Mutating a minibinder against Escherichia coli YgeO

The target is the putative uncharacterized protein YgeO from Escherichia coli.

Target sequence: MSGNIGANPINNWNLLPLICLLSGCHFYRERFAERGFFYKVPDVLRDYLSAIPLEINEKARYKPGIANYHNIITCGFSTLLPYIRQQPLAMQQRFNLLFPDFVDHIQSPLPLASTLLERITFYAKKNRDELDKISCKWCCD

Starting binder sequence: MKKKLTEKEKFALKFFKKNKKRIKRELKKMKKRGEKNEDILDSLVAFERDFFGGEAEKEELKELLKEI

Predicted structure:
């Protein structure tokens, strides 16, 4: 049985907030040790970061700021922009409603390999329930 | 009838309240393009339930769609 692990974010649009969260966490991994945002990285995120390491060329493209929900989601949404912008305007408007209002001002895409984004999408799908709990907790803070 | 809200449902309602003006604006655009209230509601609930809690904000979205 051949498996196609590649999952297009647009074909899994109900997972977009989690894909966004994971994508941002990918770039912010070194900031998680900083006091004041996270005392302990949840196991599901630690496993994710171990499975999908940050590459040297990705490090060169993005310098993380202060680790907080706003900045992490901003980064993640920027990685989704190329895929969102390929959709009709009506769908783009629906996608934005899945996110806090500050994403309306994000215009600069952050290049991320499509194969990596597909791996992130698959991880979000596999670990949906645990990631939903983290997302709700971080957004409520 | 009266239910104890889960943390996800509390989040969805807080998110809706915080973003109500923006949501109303985008719903108006959807209706201007000719989309029916039922189709707008169904698509938003089906695709956003993990983020908005689905059932928690459904009635508020329904009422907002009637206002516009």
């Amino acid at each position: 049985m051949s498996g196609n692990i590649g999952a297009n974010p647009i074909n899994n649009w109900n997972l977009l907030p989690l894909i966004c969260l994971l994508s941002g966490c990918h770039f912010y991994r070194e900031r998680f040790a900083e006091r004041g945002f996270f005392y302990k990285v949840p196991d599901v995120l630690r496993d994710y970061l171990s499975a999908i390491p940050l590459e040297i060329n990705e490090k060169a493209r993005y310098k993380p700021g202060i680790a907080n929900y706003h900045n992490i989601i901003t980064c993640g949404f920027s990685t989704l922009l190329p895929y969102i912008r390929q959709q009709p305007l009506a769908m783009q408007q629906r996608f934005n409603l899945l996110f806090p209002d500050f994403v309306d001002h994000i215009q600069s895409p952050l290049p991320l390999a499509s194969t990596l984004l597909e791996r992130i999408t698959f991880y979000a799908k596999k670990n949906r329930d645990e990631l939903d709990k983290i997302s709700c907790k971080w957004c409520c803070d | 009838m009266k239910k104890k809200l889960t943390e996800k449902e509390k989040f969805a309602l807080k998110f809706f309240k915080k973003n109500k003006k923006r949501i109303k604006r985008e719903l108006k655009k959807m209706k201007k393009r000719g989309e029916k209230n039922e189709d707008i509601l169904d698509s938003l609930v089906a695709f956003e339930r993990d983020f908005f809690g689905g059932e928690a904000e459904k009635e508020e979205l329904k009422e907002l769609l009637k206002e516009i």

Every structure and binding outcome here comes from computational prediction, and none has been measured.

Is the binder variant Phe11Leu/Glu48Leu likely to gain or lose affinity for the target? Likely neither; predicted affinity holds, and the starting design remains the running best. Phe11, in the binder's first helix, rests against target Cys136, Cys139 and Cys140, while loop residue Glu48 only grazes target Leu98. Neither leucine can be placed reliably, so contacts cannot explain the tie.

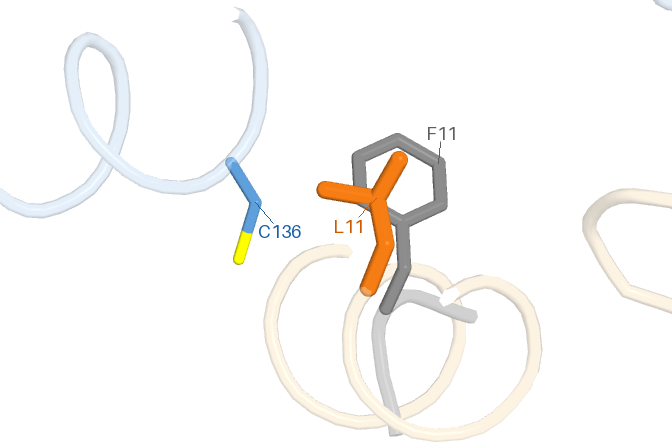
Phe11Leu near target Cys136, with the old binder overlaid on the new pose, the old side chain gray, the new one orange and the target blue. Each close-up shows one of several predicted models, with close polar atoms joined by dashes; some don't hold up in repeat predictions, and the text doesn't count them.

Should we expect Glu26Thr to leave binding intact, or change it? Change it, greatly for the better in the prediction, and this variant becomes the running best. Both side chains lie against target Leu97 from the first helix. Nearby, binder Arg22 gains a hydrogen bond to the backbone of target Pro100, and binder Met30 reaches target Gln93. A short, uncharged side chain may suit the leucine better and let the helix settle, even though binder Lys8 now approaches the similarly charged target Arg128.

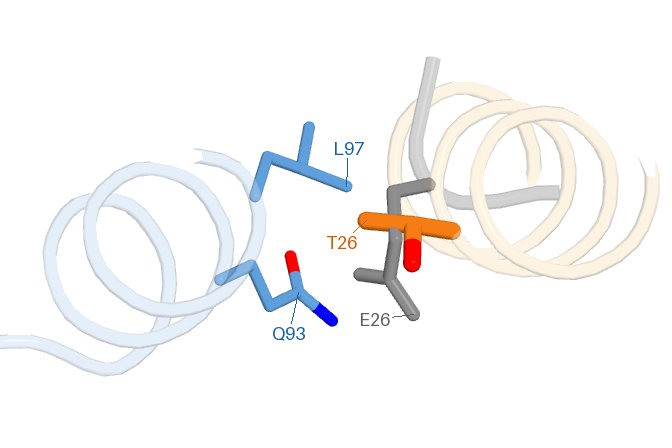
Glu26Thr with target Gln93 and Leu97.

Would Lys29Val/Arg33Tyr bind more weakly than the running best, or more strongly? Far more weakly, the prediction says. In the first helix, Lys29 hardly meets target Gln93, whereas Arg33 hydrogen-bonds to it and leans on target Ala90. The replacements have no dependable modelled position. Losing the arginine's contacts may matter, but the two effects cannot be separated.

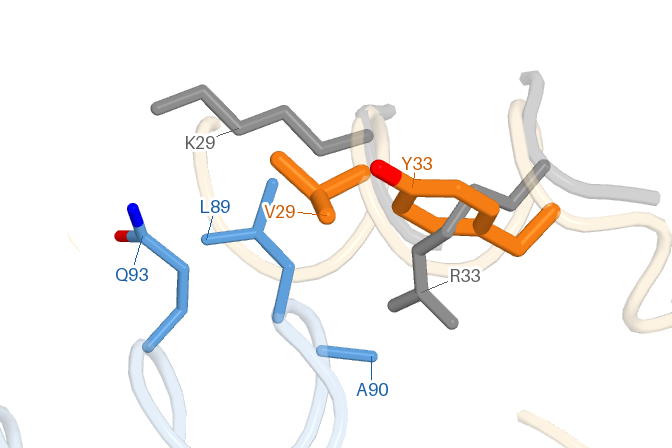
Lys29Val/Arg33Tyr near target Leu89, Ala90 and Gln93, with the old binder overlaid on the new pose.

Is Ser43Gln likely to gain or lose affinity? It is predicted to lose a great deal. From the second helix, serine and glutamine both touch and hydrogen-bond to target Arg94. However, binder Leu44 leaves target Leu97, and binder Phe51 loses its backbone hydrogen bond to target Arg128. Accommodating the longer side chain may displace this part of the binder.

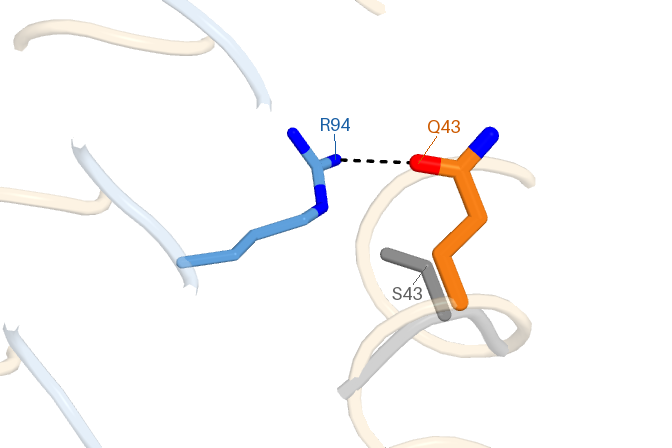
Ser43Gln with target Arg94.

Should Asp50Glu leave binding as it is, or change it? The expected change is for the worse. Loop residue Asp50 sits against target Trp13 and hydrogen-bonds through its backbone to target Arg128. Glutamate keeps that bond but loses the tryptophan. Binder Phe47 also stops packing against target Arg94, and binder Phe51 loses its bond to target Arg128. Since the charge is unchanged, the extra length may be what unsettles the loop.

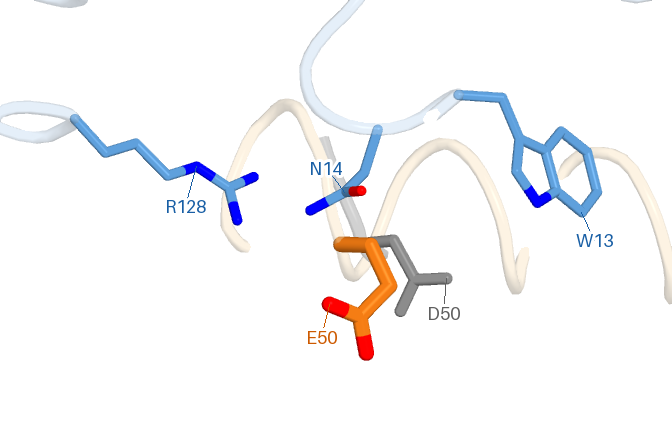
Asp50Glu with target Trp13, Asn14 and Arg128.

Would Thr26His/Glu35Val bind more weakly or more strongly? Much more weakly, as modelled. It replaces the small threonine beside target Leu97 with a ring and removes the loop glutamate that forms a salt bridge with target Arg94. Valine cannot supply that charge pairing, but neither new residue is placed with confidence, and either could be responsible.

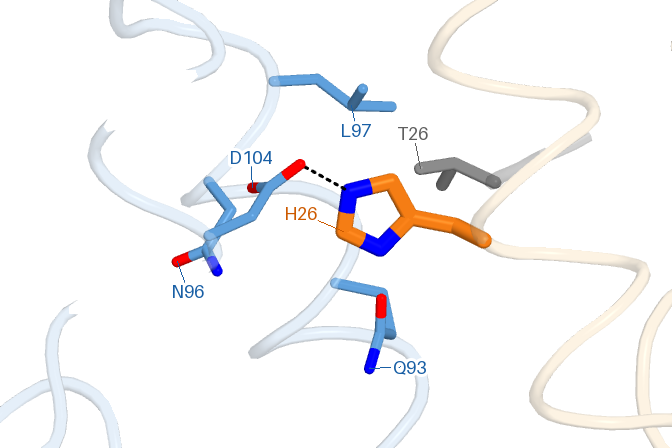
Thr26His with target Gln93, Asn96, Leu97 and Asp104.

Is Asp50Tyr likely to raise or lower affinity? It raises predicted affinity slightly and joins Glu26Thr in the running best. The loop gives up the aspartate's contacts with target Trp13 and Arg128, and the tyrosine finds no consistent partner. Binder Leu44 gains contact with target Arg94, while binder Phe51 loses target Pro17 and Arg128. Binder Lys8 also moves away from that arginine, perhaps easing repulsion, but the contacts do not clearly explain the gain.

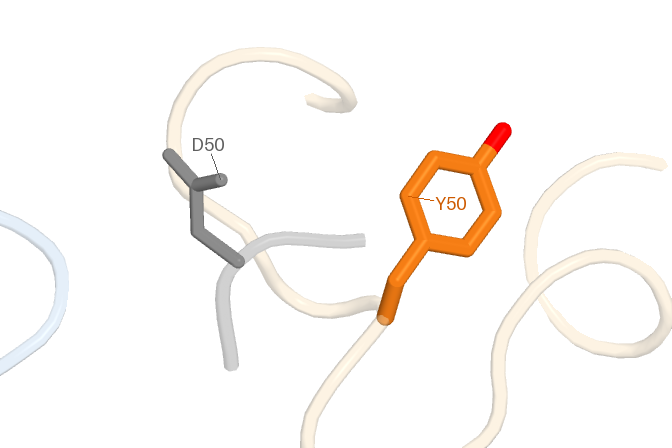
Asp50Tyr, with the old binder overlaid on the new pose and no target residue close enough to draw.

Should we expect Arg22Lys/Phe51Asn to preserve binding, or alter it? Alter it, slightly for the better by prediction, and both mutations are carried forward. In the first helix, Lys22 keeps the arginine's salt bridge to target Asp104 and its hydrogen bonds to the backbone of target Asn96, Phe99 and Pro100, while trading packing against Leu97 for Asn96. In the loop, Asn51 replaces a phenylalanine that has no regular partner, touching target Leu98 and hydrogen-bonding to its backbone.

Elsewhere, binder Arg25 pairs with target Asp104 and binder Thr26 hydrogen-bonds to target Asn96, although some packing against target Arg94 and Cys140 goes. The added polar contacts may explain the gain, but neither mutation can be credited alone.

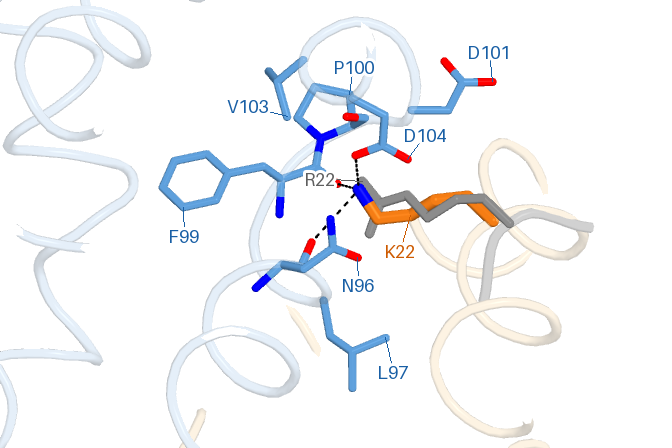
Arg22Lys with target Asn96, Phe99, Pro100, Asp104 and their neighbors.

Would Asn19Gln bind more weakly than the running best, or more strongly? More weakly, according to the prediction. Both amides reach from the first helix to touch target Pro100 and hydrogen-bond to the backbone of target Asp101. The binder gains contacts at target Cys139 and Cys140, but its Phe15 leaves target Pro100 and its Thr26 loses the bond to target Asn96. The longer amide may keep its own contacts by shifting the helix.

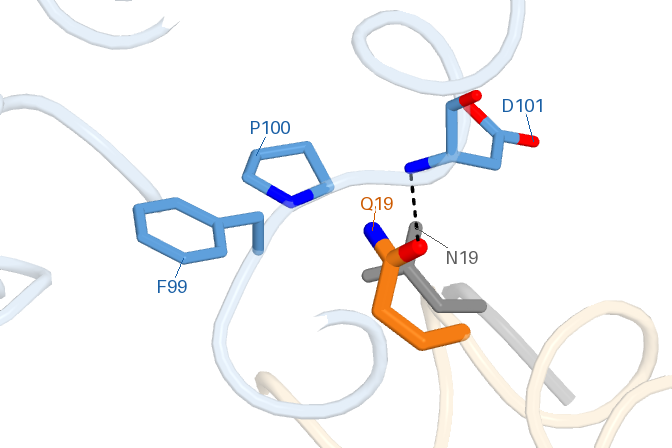
Asn19Gln with target Phe99, Pro100 and Asp101.

Is Lys29Gln likely to gain or lose affinity? It is expected to lose affinity. Either residue merely brushes target Gln93, so direct contact offers no explanation. Farther away, binder Lys14, Asn19 and Phe52 lose their packing against target Cys140, Pro100 and Leu97, respectively. New contacts with target Pro17, Arg94 and Arg128 apparently do not compensate.

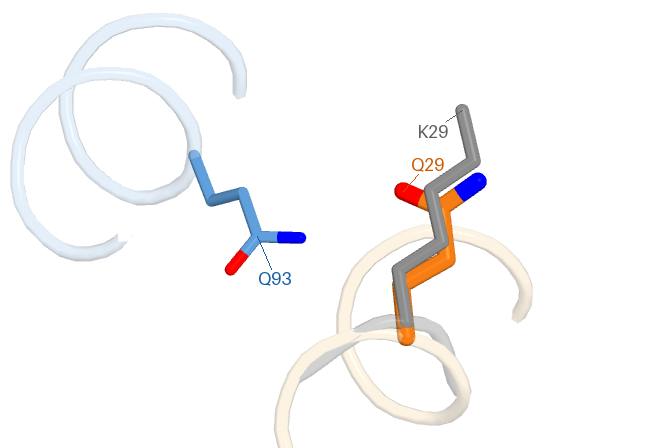
Lys29Gln with target Gln93.

Should Leu27Tyr/Lys29Thr leave binding intact, or change it? Predicted binding becomes far worse. These first-helix positions originally just skim target Leu97 and Gln93, respectively, and the variant's pose is uncertain. Tyrosine adds bulk and threonine generally favors helices less than lysine, so the helix itself may suffer, though no contact establishes that.

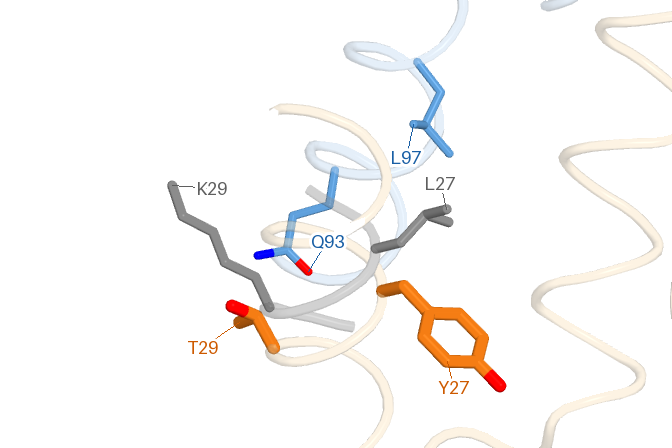
Leu27Tyr/Lys29Thr with target Gln93 and Leu97.

Would Arg33Trp/Ser43Trp bind more weakly or more strongly? Far more weakly, as computed. Binder Arg33 lies against target Leu89 and Ala90 and hydrogen-bonds to target Gln93, while binder Ser43 hydrogen-bonds to target Arg94. Neither tryptophan can be located reliably. Large rings may fit these polar sites poorly, consistent with the earlier result for lengthening Ser43 alone.

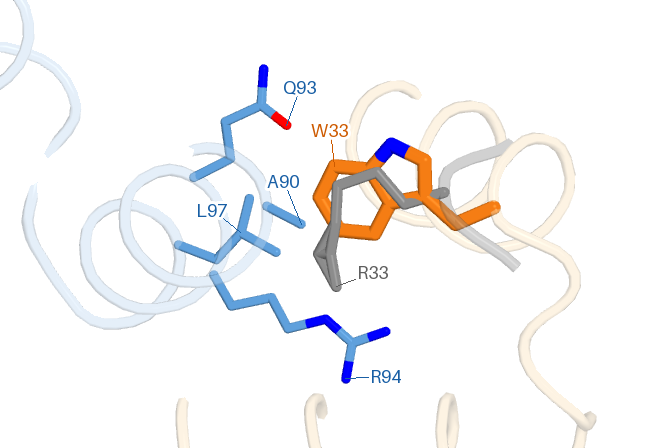
Arg33Trp near target Ala90, Gln93, Arg94 and Leu97, with the old binder overlaid on the new pose.

Is Ile23Tyr/Tyr50Asp likely to raise or lower affinity? Lower it, the modelling suggests. In the first helix, Tyr23 retains isoleucine's contact with target Leu97 and adds a hydrogen bond to its backbone, while binder Phe52 loses that leucine. In the running best, Tyr50 now rests on target Pro17 and Ser135 and hydrogen-bonds to the serine; aspartate exchanges these for a backbone bond to target Arg128. Undoing the earlier mutation plausibly contributes, but Tyr23 may too.

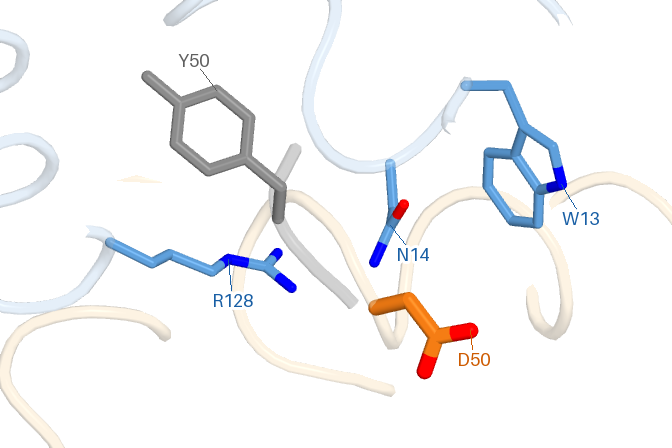
Tyr50Asp near target Trp13, Asn14 and Arg128, with the old binder overlaid on the new pose.

Should we expect Phe52Met to preserve binding, or alter it? Predicted binding stays about the same, so the running best keeps Phe52. This loop ring touches target Leu97, whereas methionine makes no lasting contact. The salt bridge from binder Arg25 to target Asp104 also disappears, but new contacts from the second helix to target Trp13 and Asn14 may offset the losses.

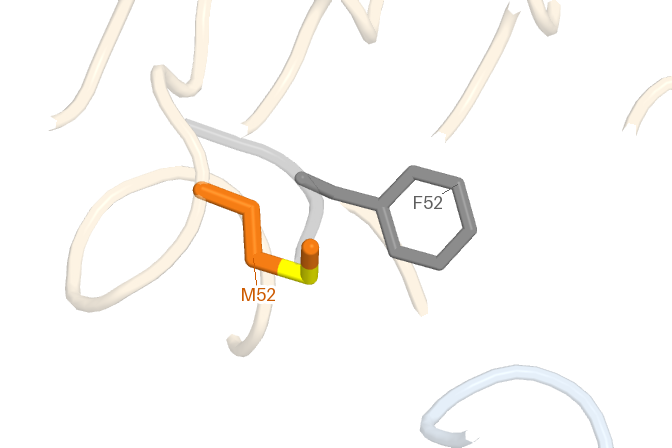
Phe52Met, with the old binder overlaid on the new pose and no target residue close enough to draw.

Would Phe15Tyr bind more weakly or more strongly? More weakly, by prediction. Phe15, in the first helix, lies against target Phe99 and Pro100. Tyrosine keeps both, reaches target Cys139 and hydrogen-bonds to the backbone of target Leu98 and Phe99, while binder Phe11 trades target Cys139 for Cys140. The added contacts do not explain the decline; perhaps taking the hydroxyl out of water costs more than the new bonds return.

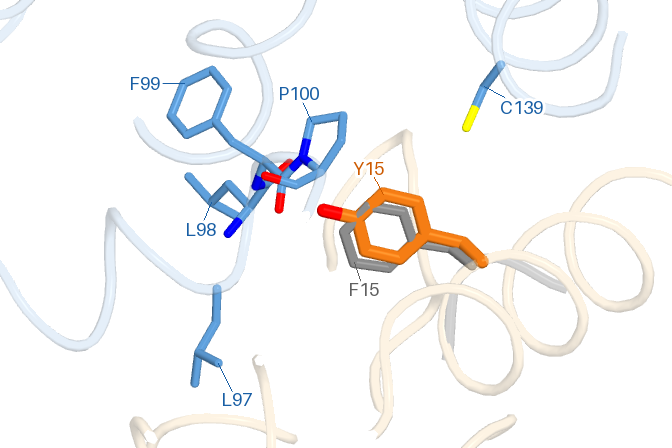
Phe15Tyr with target Leu97, Leu98, Phe99, Pro100 and Cys139.

Is Lys14Trp/Phe47Trp likely to gain or lose affinity? Likely neither; computed affinity holds, and neither mutation is kept. In the first helix, Trp14 adds target Cys139 to the lysine's contact with Cys140. In the second, Trp47 keeps the phenylalanine's contacts with target Trp13 and Leu98 and adds Arg94. There seems to be room for both larger rings, with no net benefit.

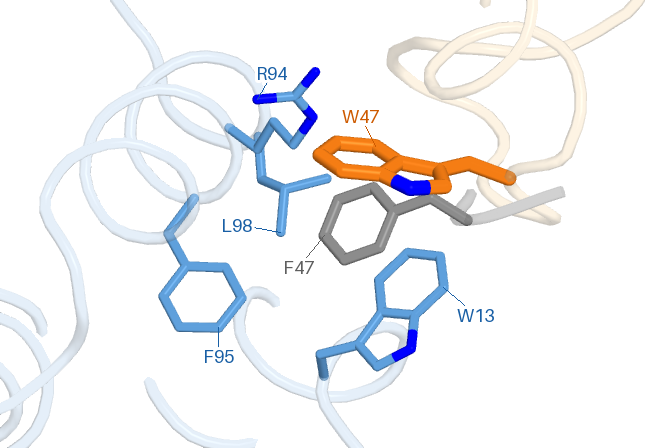
Phe47Trp with target Trp13, Arg94, Phe95 and Leu98.

Should Met30Gln leave binding intact, or change it? The predicted change is sharply for the worse. Met30 extends from the first helix to lie against target Gln93 and Arg94, and the glutamine's placement is unresolved. The two side chains are similar in size, suggesting that this site favors a nonpolar one against the carbon portions of those target residues.

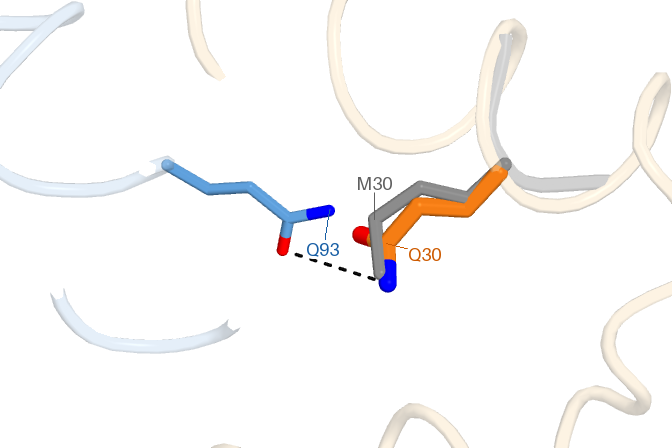
Met30Gln near target Gln93, with the old binder overlaid on the new pose.

Would Lys29Trp/Arg49Gln bind more weakly than the running best, or more strongly? Weaker binding is expected. Trp29, like lysine, scarcely reaches target Gln93. In the loop, Arg49 only grazes target Arg128, whereas Gln49 touches target Asn14 and Leu98 and hydrogen-bonds to the Asn14 backbone. Binder Asn19 loses its packing against target Pro100, as it does with Lys29Gln. That hints at a cost of replacing Lys29, although neither mutation is tested alone.

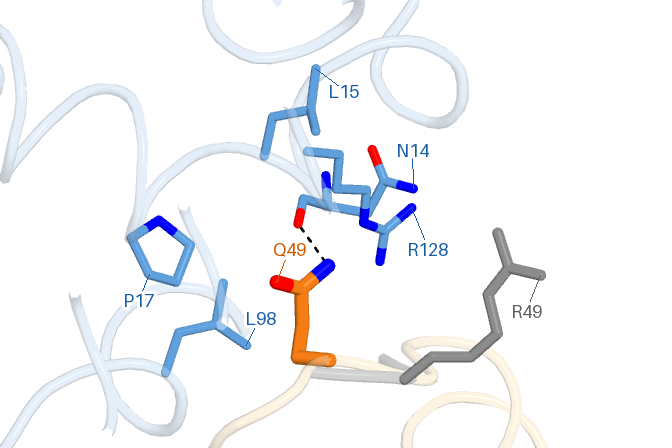
Arg49Gln with target Asn14, Leu15, Pro17, Leu98 and Arg128.

The best design overall carries Arg22Lys/Glu26Thr/Asp50Tyr/Phe51Asn. It is predicted to bind far better than the starting design, with moderate confidence in the modelled interface.

Final binder sequence: MKKKLTEKEKFALKFFKKNKKKIKRTLKKMKKRGEKNEDILDSLVAFERYNFGGEAEKEELKELLKEI

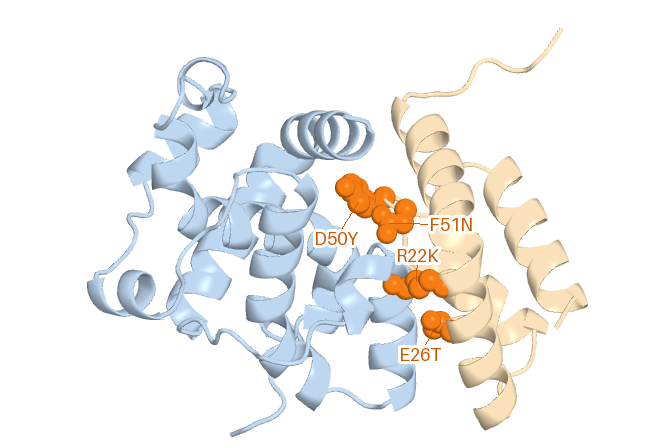
The final complex, with the target pale blue, the binder pale orange and the side chains that differ from the start as orange spheres.

The predictions favor a binder whose first helix follows the target from Leu89 to Asp104. The clearest gain comes from a small, uncharged threonine at binder position 26, beside target Leu97. Nonpolar side chains suit position 30, against target Gln93 and Arg94, and position 15, against target Phe99 and Pro100. A positive residue at binder position 22 engages the target's backbone and Asp104, and asparagine is preferred to glutamine at 19.

Beyond that helix, the favored design meets target Arg94 with an acidic Glu35 and a small Ser43, and target Trp13 and Leu98 with an aromatic ring at 47. The loop's Tyr50 brings a slight predicted gain, as does Asn51 together with Lys22.

The predictions discourage lengthening binder Asn19 or Ser43 and making Phe15 or Met30 more polar. Every variant replacing binder Lys29 also fares worse, despite its minimal contact, as do the double mutations replacing Arg33 or Glu35. Extra hydrogen bonds or larger contact surfaces do not by themselves ensure better predicted binding.